# Reshaping a minibinder against an Lrp/AsnC family regulator

The starting design was a 73-residue minibinder that laid one helix and one strand against its target, an Lrp/AsnC family transcriptional regulator from Pseudomonadota. Every structure and verdict here comes from a computed prediction of the interface, not from measurement.

The target: MEKLTNIDLKILEVLQREGDITNVRLAELVGLSPSPCLQRVRRLRQSGYISDVTAILNLKKIANYVTVYCQIRLSEQTMRQFSVFEAAIARIPEAVECGMTGGEYDYIVKFVVRDMEHFSELSTLMMEMDIGIKNISFNVEVKKVKNAFEMPLQALLAKKR

The starting design: MSELEKSRKENKKAFKIFGELVELMKAGDYEKLKEKLEKNSIISAYLVIIYDEETNTLTAKMFKDKKELKKYQ

Predicted starting complex, target first:
């Protein structure tokens, strides 16, 4: 109840791969009858283990785009400066991922844009904003080798008693 | 034309060149990429474009403080 069981983990593994799966089919895959399966899914959702259900787009079929990976250094490494930058990045829809890191740079950000002209306009605007950016280092994604939509639950929980 | 407008135009040109270099890299035309780069870098207003031959990587860096660009001259 309070901890994830092996069946709960199987449910989560299936759902992160097939979010629109029917409850009957999910129950079959995890070895439950439909009613217990539905109850477990509801508890997993109500407990917050499942945050969102969304579609994964085949963006390549929809639009031409460029992916740019940025490492961003702020002028100061203070909580105030971090908050200002993070609030700004949250309002940029082209910034689809942003993580705070340690080391030479404070953040790594993934941008999805129409082309390099679009990124030029965006990055120039960001440099001109009063959000504390000292410098940006960026590379264009030449080839997408892997997308990590499925979290490696088994590997992550391997040492948990 | 203001200094800011001049800087934006220079950087827009540099971004266009960067895009062309990326297309050459995608095509595997590394000889043309090297020819287009007289050095292993291109410097503009507050942007530098760097090609690393050992890793075949193309990086661009933007600096708030233009003095940082002197490292690449």

The binder's third strand ran alongside a strand of the target. Binder residues L58, A60, M62 and K64 made backbone hydrogen bonds to target residues N139, F138, I136 and K134, respectively. The M62 side chain also reached S123 and M127 on a neighboring target helix.

From the binder's first helix, F15 and F18 covered a largely hydrophobic target patch formed by M116, F119, S120, F138 and V140. Nearby, R8 and K12 formed salt bridges with the target's E128 and E117.

Each step below tested substitutions on the best design so far, called the parent. All residues numbered above 100 belong to the target, and the rest are the binder's.

1. L47F, L58D and A60G changed two residues that lay against the target's F138, namely L47 and A60, along with L58, whose backbone bonded to N139. Versus the parent, the variant was predicted to bind far worse and was dropped. It could not be placed reliably on the target. A larger ring at 47 may have crowded F138, or aspartate may have unsettled the strand, but the three effects cannot be separated.

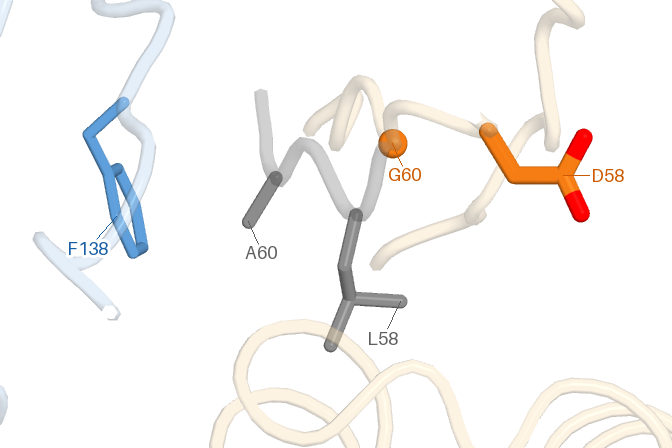
A60G and L58D near target F138, with the variant overlaid on the parent's pose, old side chains in gray, new ones in orange and target residues in blue. In every panel, a dashed line is a polar contact in that particular model; a bond that most other predictions lack is treated as absent in the text.

2. R8Y and F63D replaced the arginine paired with target E128 and the ring resting against N135. With these, the binder appeared in the model to bind about as tightly, so the parent stayed. Y8 met E121, D63 still touched N135, and the binder's S7 and Y46 picked up hydrogen bonds to E128. Those new partners may have made up for the lost salt bridge.

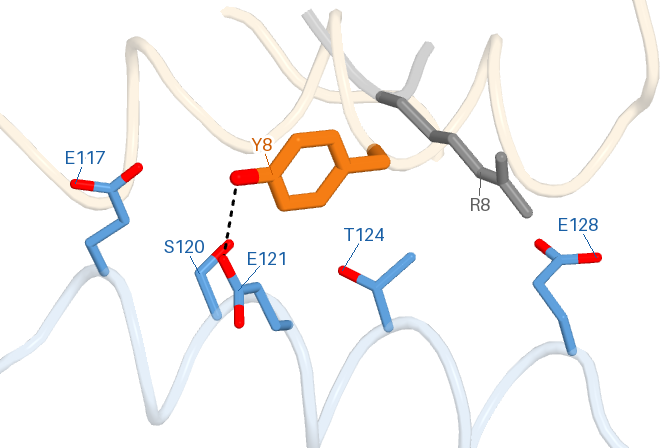
R8Y with target residues E117, S120, E121, T124 and E128.

3. K61I altered a lysine in the third strand that leaned on the target's S137. With this substitution, predicted binding improved, and the variant became the parent. I61 kept the S137 contact, while neighboring M62 exchanged its contact with F138 for one with T124. Isoleucine branches close to the backbone and favors an extended chain, so it probably helped hold the strand in shape for pairing.

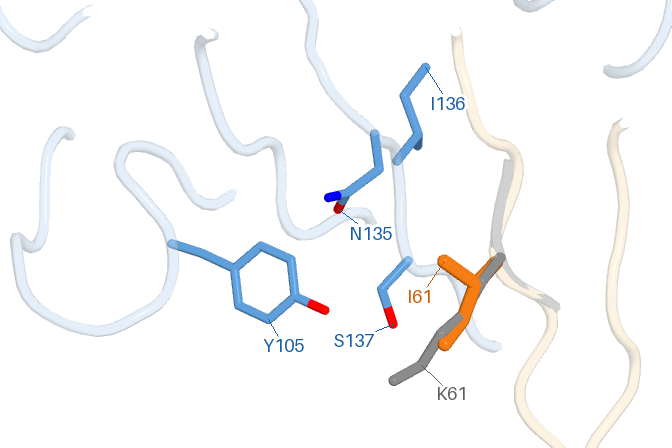
K61I with target residues Y105, N135, I136 and S137.

4. K13E, L47V and A60G reversed a helix charge that had no lasting target contact and trimmed two side chains touching F138. The way I see it, this was a gain for predicted binding, and all three were carried forward. V47 no longer held a target contact, and G60 kept only its backbone bond to F138. Less bulk around that ring may have let the strands settle together, although K13E could also have contributed. Evidently, A60G need not cause the loss seen in step 1.

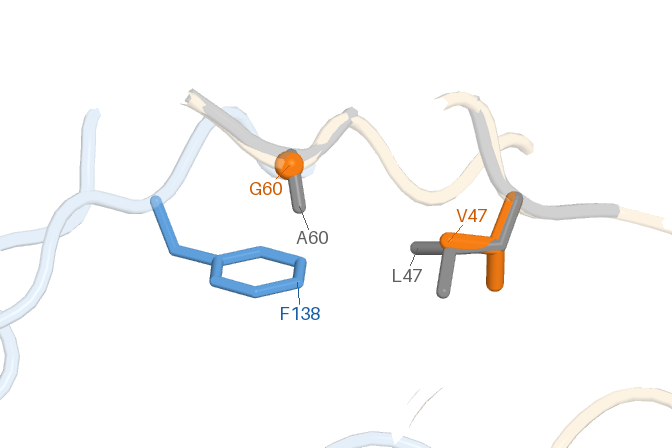
A60G and L47V around target F138.

5. E38G and M62L changed a loop residue with no steady target partner and the methionine lying across S123, T124 and M127. Relative to the parent, the pair made the modelled interaction neither clearly stronger nor weaker, and was not kept. L62 lost T124 but retained the other two contacts and the backbone bond to I136. Leucine, similarly sized and nonpolar, seemed an adequate stand-in.

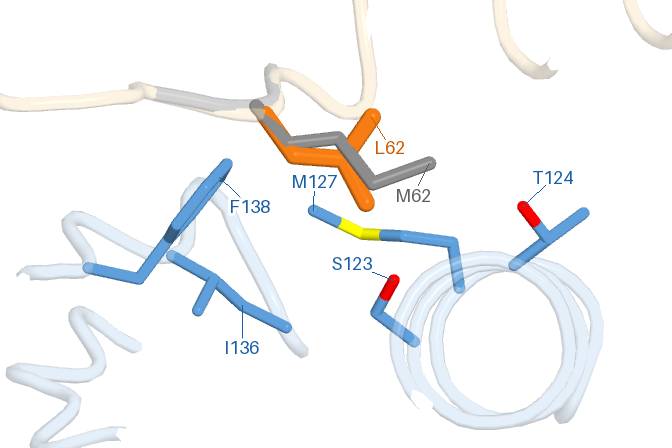
M62L with target residues S123, T124, M127, I136 and F138.

6. K39G removed a lysine side chain from a binder loop, where it had made no lasting contact with the target. Versus the parent, the variant was predicted to bind about equally well and was set aside. The glycine did not engage the target either, suggesting that this side chain mattered little to the interface.

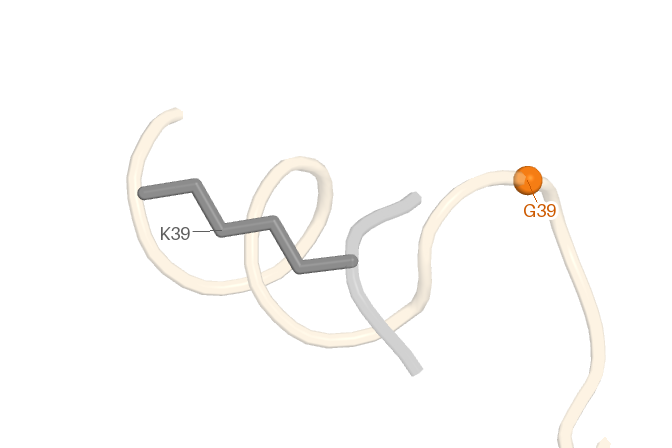
K39G, with the parent overlaid on the variant's pose and no target residue near enough to draw.

7. L4D, G60K and F63M replaced a leucine that grazed E128, the glycine bonded to F138's backbone and the ring beside N135. With these, the binder appeared in the prediction to bind far less tightly, and the parent stood. No dependable bound arrangement emerged. My main suspect is G60K, which put a long, charged side chain where the binder closely approached the target's nonpolar F138, though it was not tested alone.

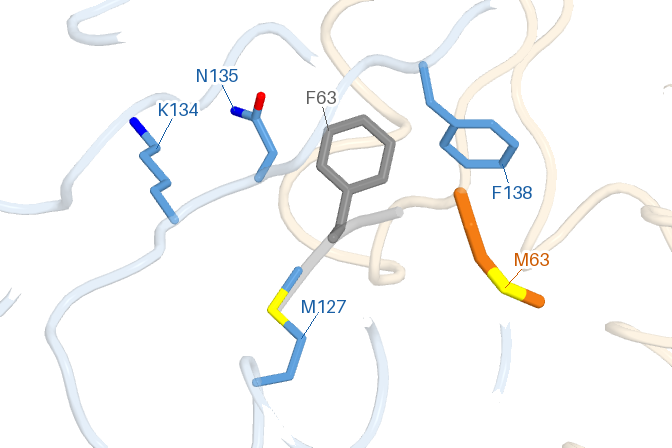
F63M overlaid on the parent's pose, with target residues M127, K134, N135 and F138.

8. L4K, A14L and M62L changed the leucine brushing E128, a helix alanine without a steady target contact, and the methionine on S123, T124 and M127. With this trio, computed binding weakened, and it was discarded. Neither K4 nor L14 held on to the target, while L62 traded T124 for a side-chain contact with I136. The contacts do not explain the loss. Since M62L had been tolerated in step 5, one possibility is that extra bulk at 14 disturbed the seating of the binder's helix.

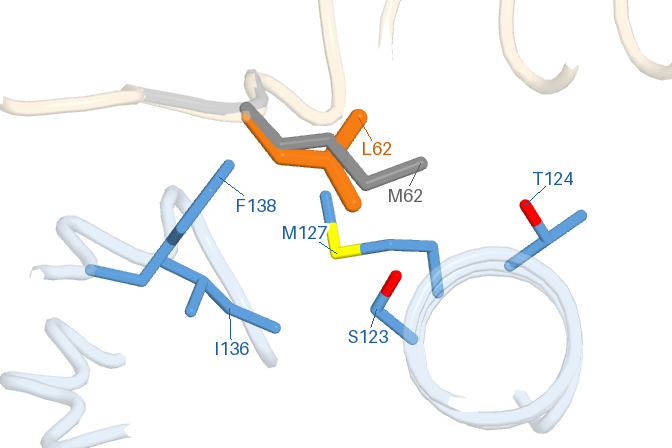
M62L among target residues S123, T124, M127, I136 and F138.

9. F18M and G60I replaced the ring spanning the target's M116, F138 and V140, and the glycine paired with F138. As I read it, this was a large loss for predicted binding, and neither was kept. The model found no trustworthy placement for the binder. Both changes bore on F138: flexible methionine may have covered it less well than a flat ring, while branched isoleucine may have pushed the paired strands apart.

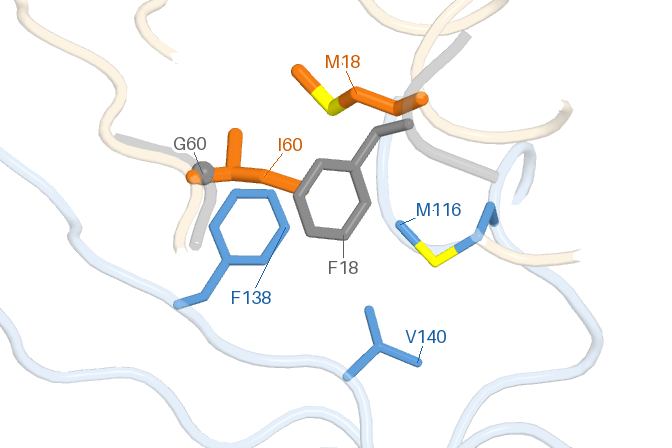
F18M and G60I with target residues M116, F138 and V140.

10. G19A and V48I enlarged a helix glycine that only skimmed M116 and a second-strand valine with no regular target contact. Relative to the parent, they left the predicted interaction about as strong, and the parent remained. The new methyl group of A19 rested against M116. That is a sensible nonpolar pairing, but it brought no clear benefit in this combination.

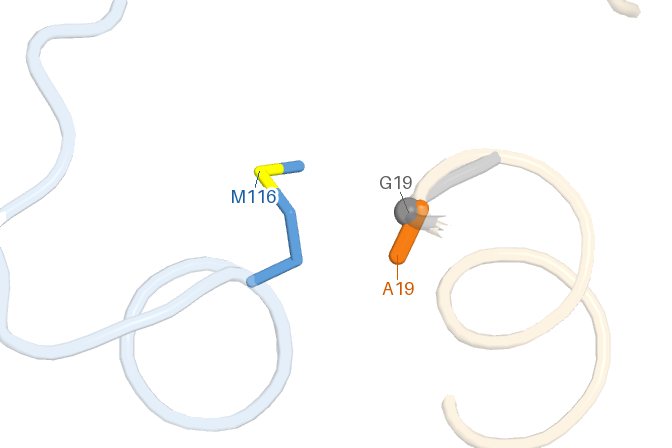
G19A beside target M116.

11. K26E and F63E put glutamates in place of a lysine touching V142 and the phenylalanine against N135. Versus the parent, the variant was expected to bind worse and was dropped. Both glutamates kept those contacts, while M62 shifted from T124 toward I136 and F138. Aspartate at 63 had been tolerated in step 2, so negative charge there is an incomplete explanation. E26 may have been unwelcome near the target's acidic E141.

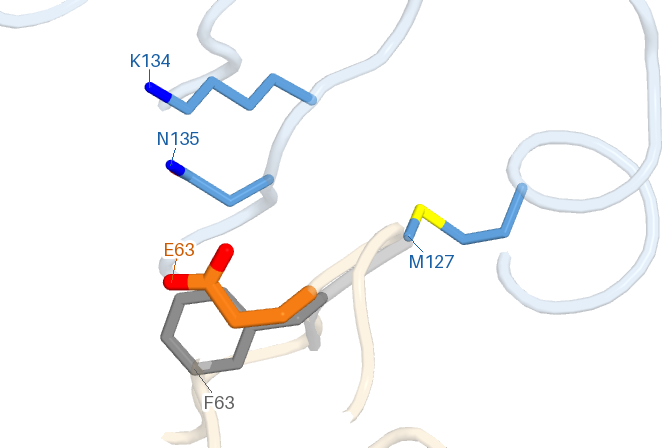
F63E with target residues M127, K134 and N135.

12. G19A and A45G revisited the glycine at the edge of M116, this time alongside a loop alanine that had no steady target contact. With this pair, the binder appeared in the model to bind more tightly, and it became the parent. A19 again met M116, and G45 gained no partner. Since the same contact brought no clear gain in step 10, it cannot be the whole story. Glycine may have relaxed the loop, or V48I may previously have masked a benefit.

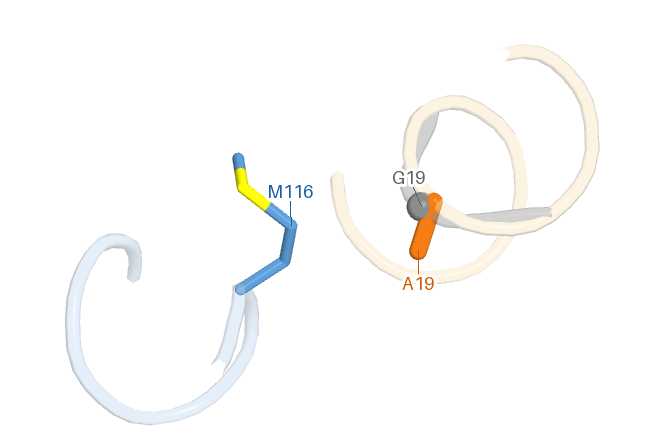
G19A and the target's M116.

13. L4K, K39G and M62L altered the leucine that grazed E128, the unengaged loop lysine and the methionine against S123, T124 and M127. With these, predicted binding held roughly steady, and the parent was retained. K4 and G39 made no lasting target contacts, and L62 again gave up T124. Seeing L4K and M62L tolerated together points toward A14L as the trouble in step 8, though the parent had since changed.

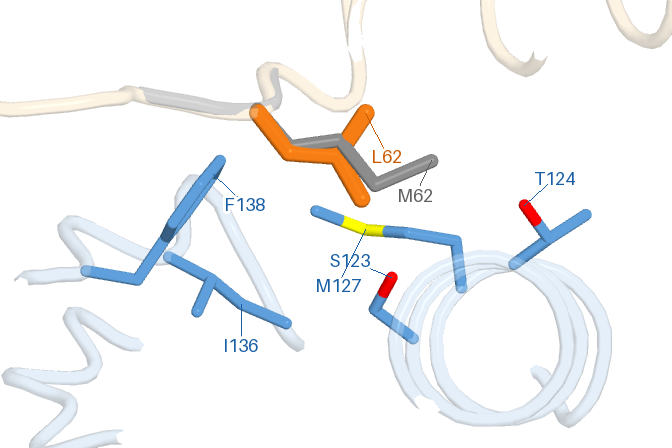
M62L facing target residues S123, T124, M127, I136 and F138.

14. F15L, A19L and K26L placed three leucines along the first helix. F15 had touched M116, F119, S120 and F138, while A19 met M116 and K26 met V142. To my eye, this was a non-event for predicted binding, and it was not adopted. Each leucine kept its predecessor's partners. Elsewhere, the binder's N11 gained hydrogen bonds to S120 and T124, while V22 lost V140 and M62 lost T124. This helix face seemed able to accept other nonpolar shapes, with gains and losses roughly cancelling.

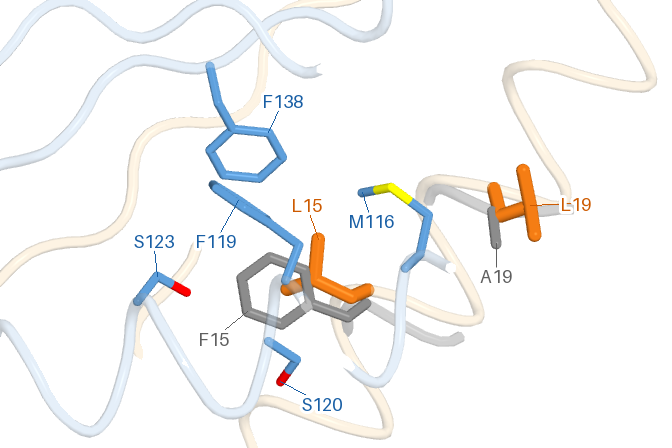
F15L and A19L with target residues M116, F119, S120, S123 and F138.

15. K39G, S41K and M62L combined two positions lacking steady target contacts with the methionine spanning S123, T124 and M127. Relative to the parent, they made the computed interaction neither noticeably stronger nor weaker, so nothing was carried forward. G39 and K41 found no partners, and L62 kept S123, M127 and its backbone bond. Once more, leucine seemed to do methionine's job without adding to it.

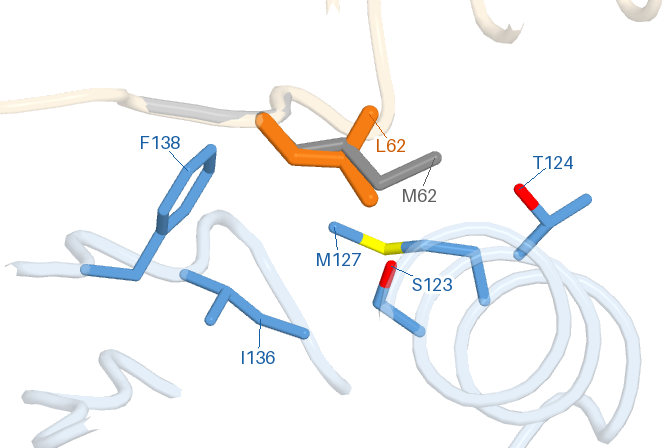
M62L shown with target residues S123, T124, M127, I136 and F138.

16. L58S, I61G and F63E all fell in the third strand, where L58 bonded to N139, I61 lay against N135 and S137, and F63 touched N135. Versus the parent, this variant was predicted to bind worse and was rejected. S58 and E63 kept their contacts, but G61 only brushed the target strand, and the salt bridge from R8 to E128 disappeared. New hydrogen bonds from S7 and N11 apparently did not compensate. Losing isoleucine's surface and strand preference is a likely cause, consistent with step 3.

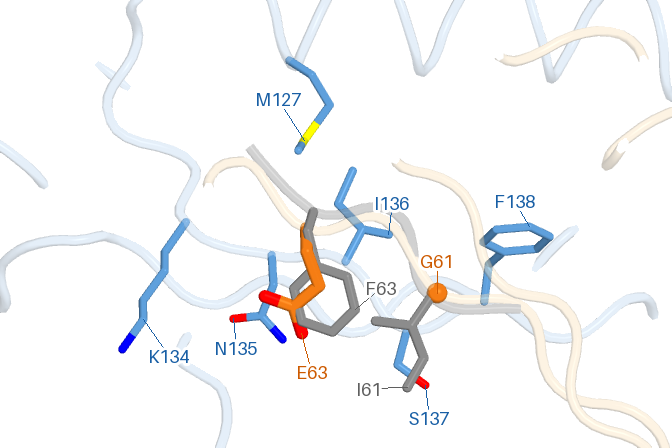
I61G and F63E with target M127 and the stretch from K134 to F138.

17. K39G, I50L and M62F changed the loop lysine and a second-strand isoleucine, neither in steady contact with the target, plus the methionine on S123, T124 and M127. With these, the binder appeared in the prediction to bind more tightly, and all three entered the parent. F62 kept those three contacts and the backbone bond to I136, although F15 lost touch with M116. A broad, rigid ring may have covered the target helix better than methionine or leucine. K39G alone had been neutral, but I50L could share the credit.

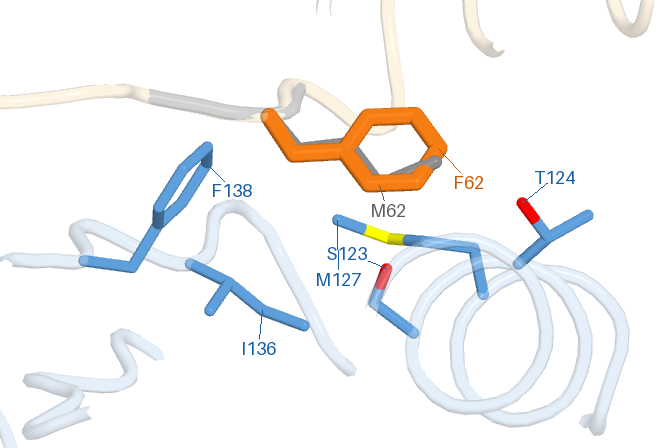
M62F with target residues S123, T124, M127, I136 and F138.

18. L58R, G60L and F63Y replaced the residues whose backbones bonded to N139 and F138, together with the ring beside N135. With this set, modelled binding weakened sharply, and the parent stayed. Both bonds survived, Y63 still met N135, and L60 now lay against F138, while T59 lost its close fit with N139. These modest changes hardly account for so large a drop. Strain from bulk at 60 is plausible, given steps 7 and 9.

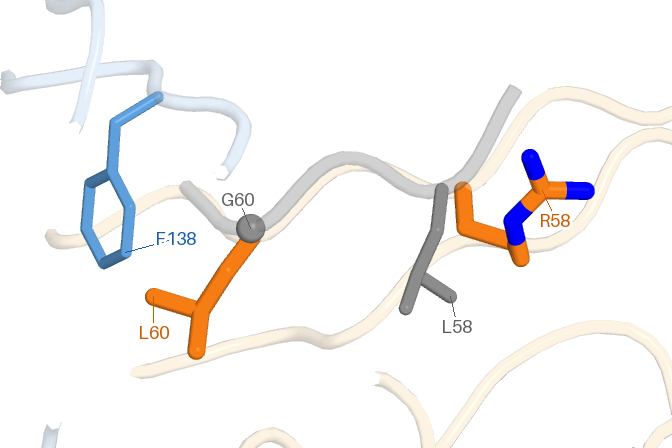
G60L and L58R near target F138.

19. F62Q and K64F replaced the ring covering S123, T124 and M127, and a lysine that both touched and hydrogen-bonded to M127 and K134. The way I see it, this was a heavy loss for predicted binding, and it was not kept. The binder's position became uncertain. Polar glutamine probably covered M127 poorly, and a phenylalanine side chain cannot donate a hydrogen bond as lysine can. Either change, or both, could have been responsible.

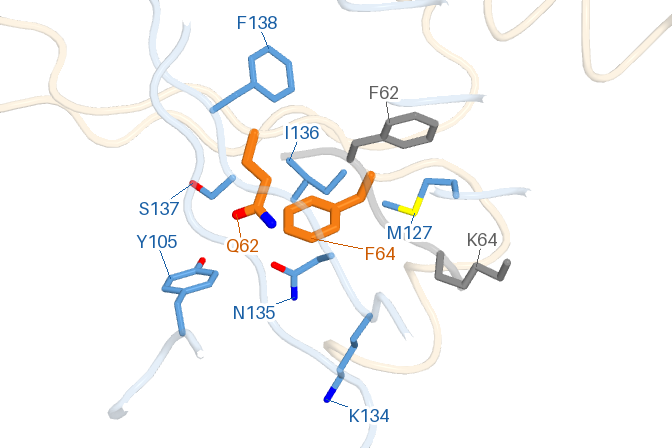
F62Q and K64F overlaid on the parent's pose, with target Y105, M127 and the stretch from K134 to F138.

The best design came from step 17 and was predicted to bind far better than the start, with a confidently modelled interface. It carried K13E, G19A, K39G, A45G, L47V, I50L, A60G, K61I and M62F.

The final design: MSELEKSRKENKEAFKIFAELVELMKAGDYEKLKEKLEGNSIISGYVVILYDEETNTLTGIFFKDKKELKKYQ

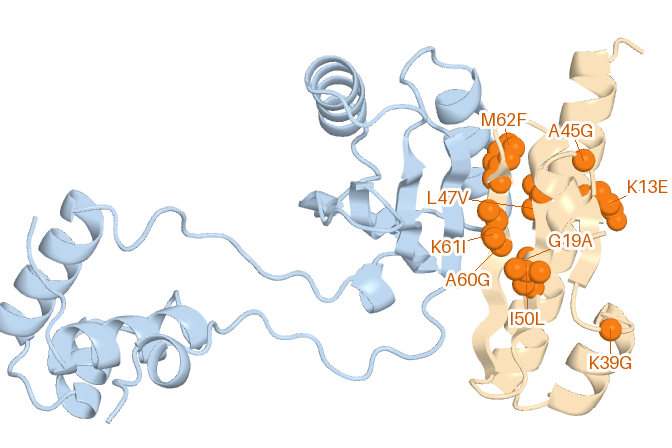
The whole final complex, with the target in pale blue, the binder in pale orange and side chains that differ from the start as orange spheres.

Against this target, the predictions favor a binder strand paired along K134 to N139, with backbone hydrogen bonds from binder positions 58, 60, 62 and 64. They favor strand-forming isoleucine at 61, the only gain traced to a single substitution. Position 62 suits a large nonpolar side chain against S123, T124 and M127: phenylalanine featured in the best design, while methionine and leucine were serviceable. Lysine at 64 supplied a further hydrogen bond to M127's backbone.

Around the target's F138, the favored arrangement leaves room close in, with glycine at 60 and valine at 47, and supplies hydrophobic cover from the helix through F15 and F18. A19 and V22 extend that cover to M116 and V140. Leucines at 15, 19 and 26 were tolerated together, and the salt bridge from R8 appeared replaceable.

Above all, the predictions argue against bulk at 60, since every variant with lysine, isoleucine or leucine there fared far worse. They also disfavor glycine at 61, glutamates at both 26 and 63, and glutamine at 62 paired with phenylalanine at 64. Each of these warnings comes from substitutions made in combination, so the blame on any one residue remains an inference.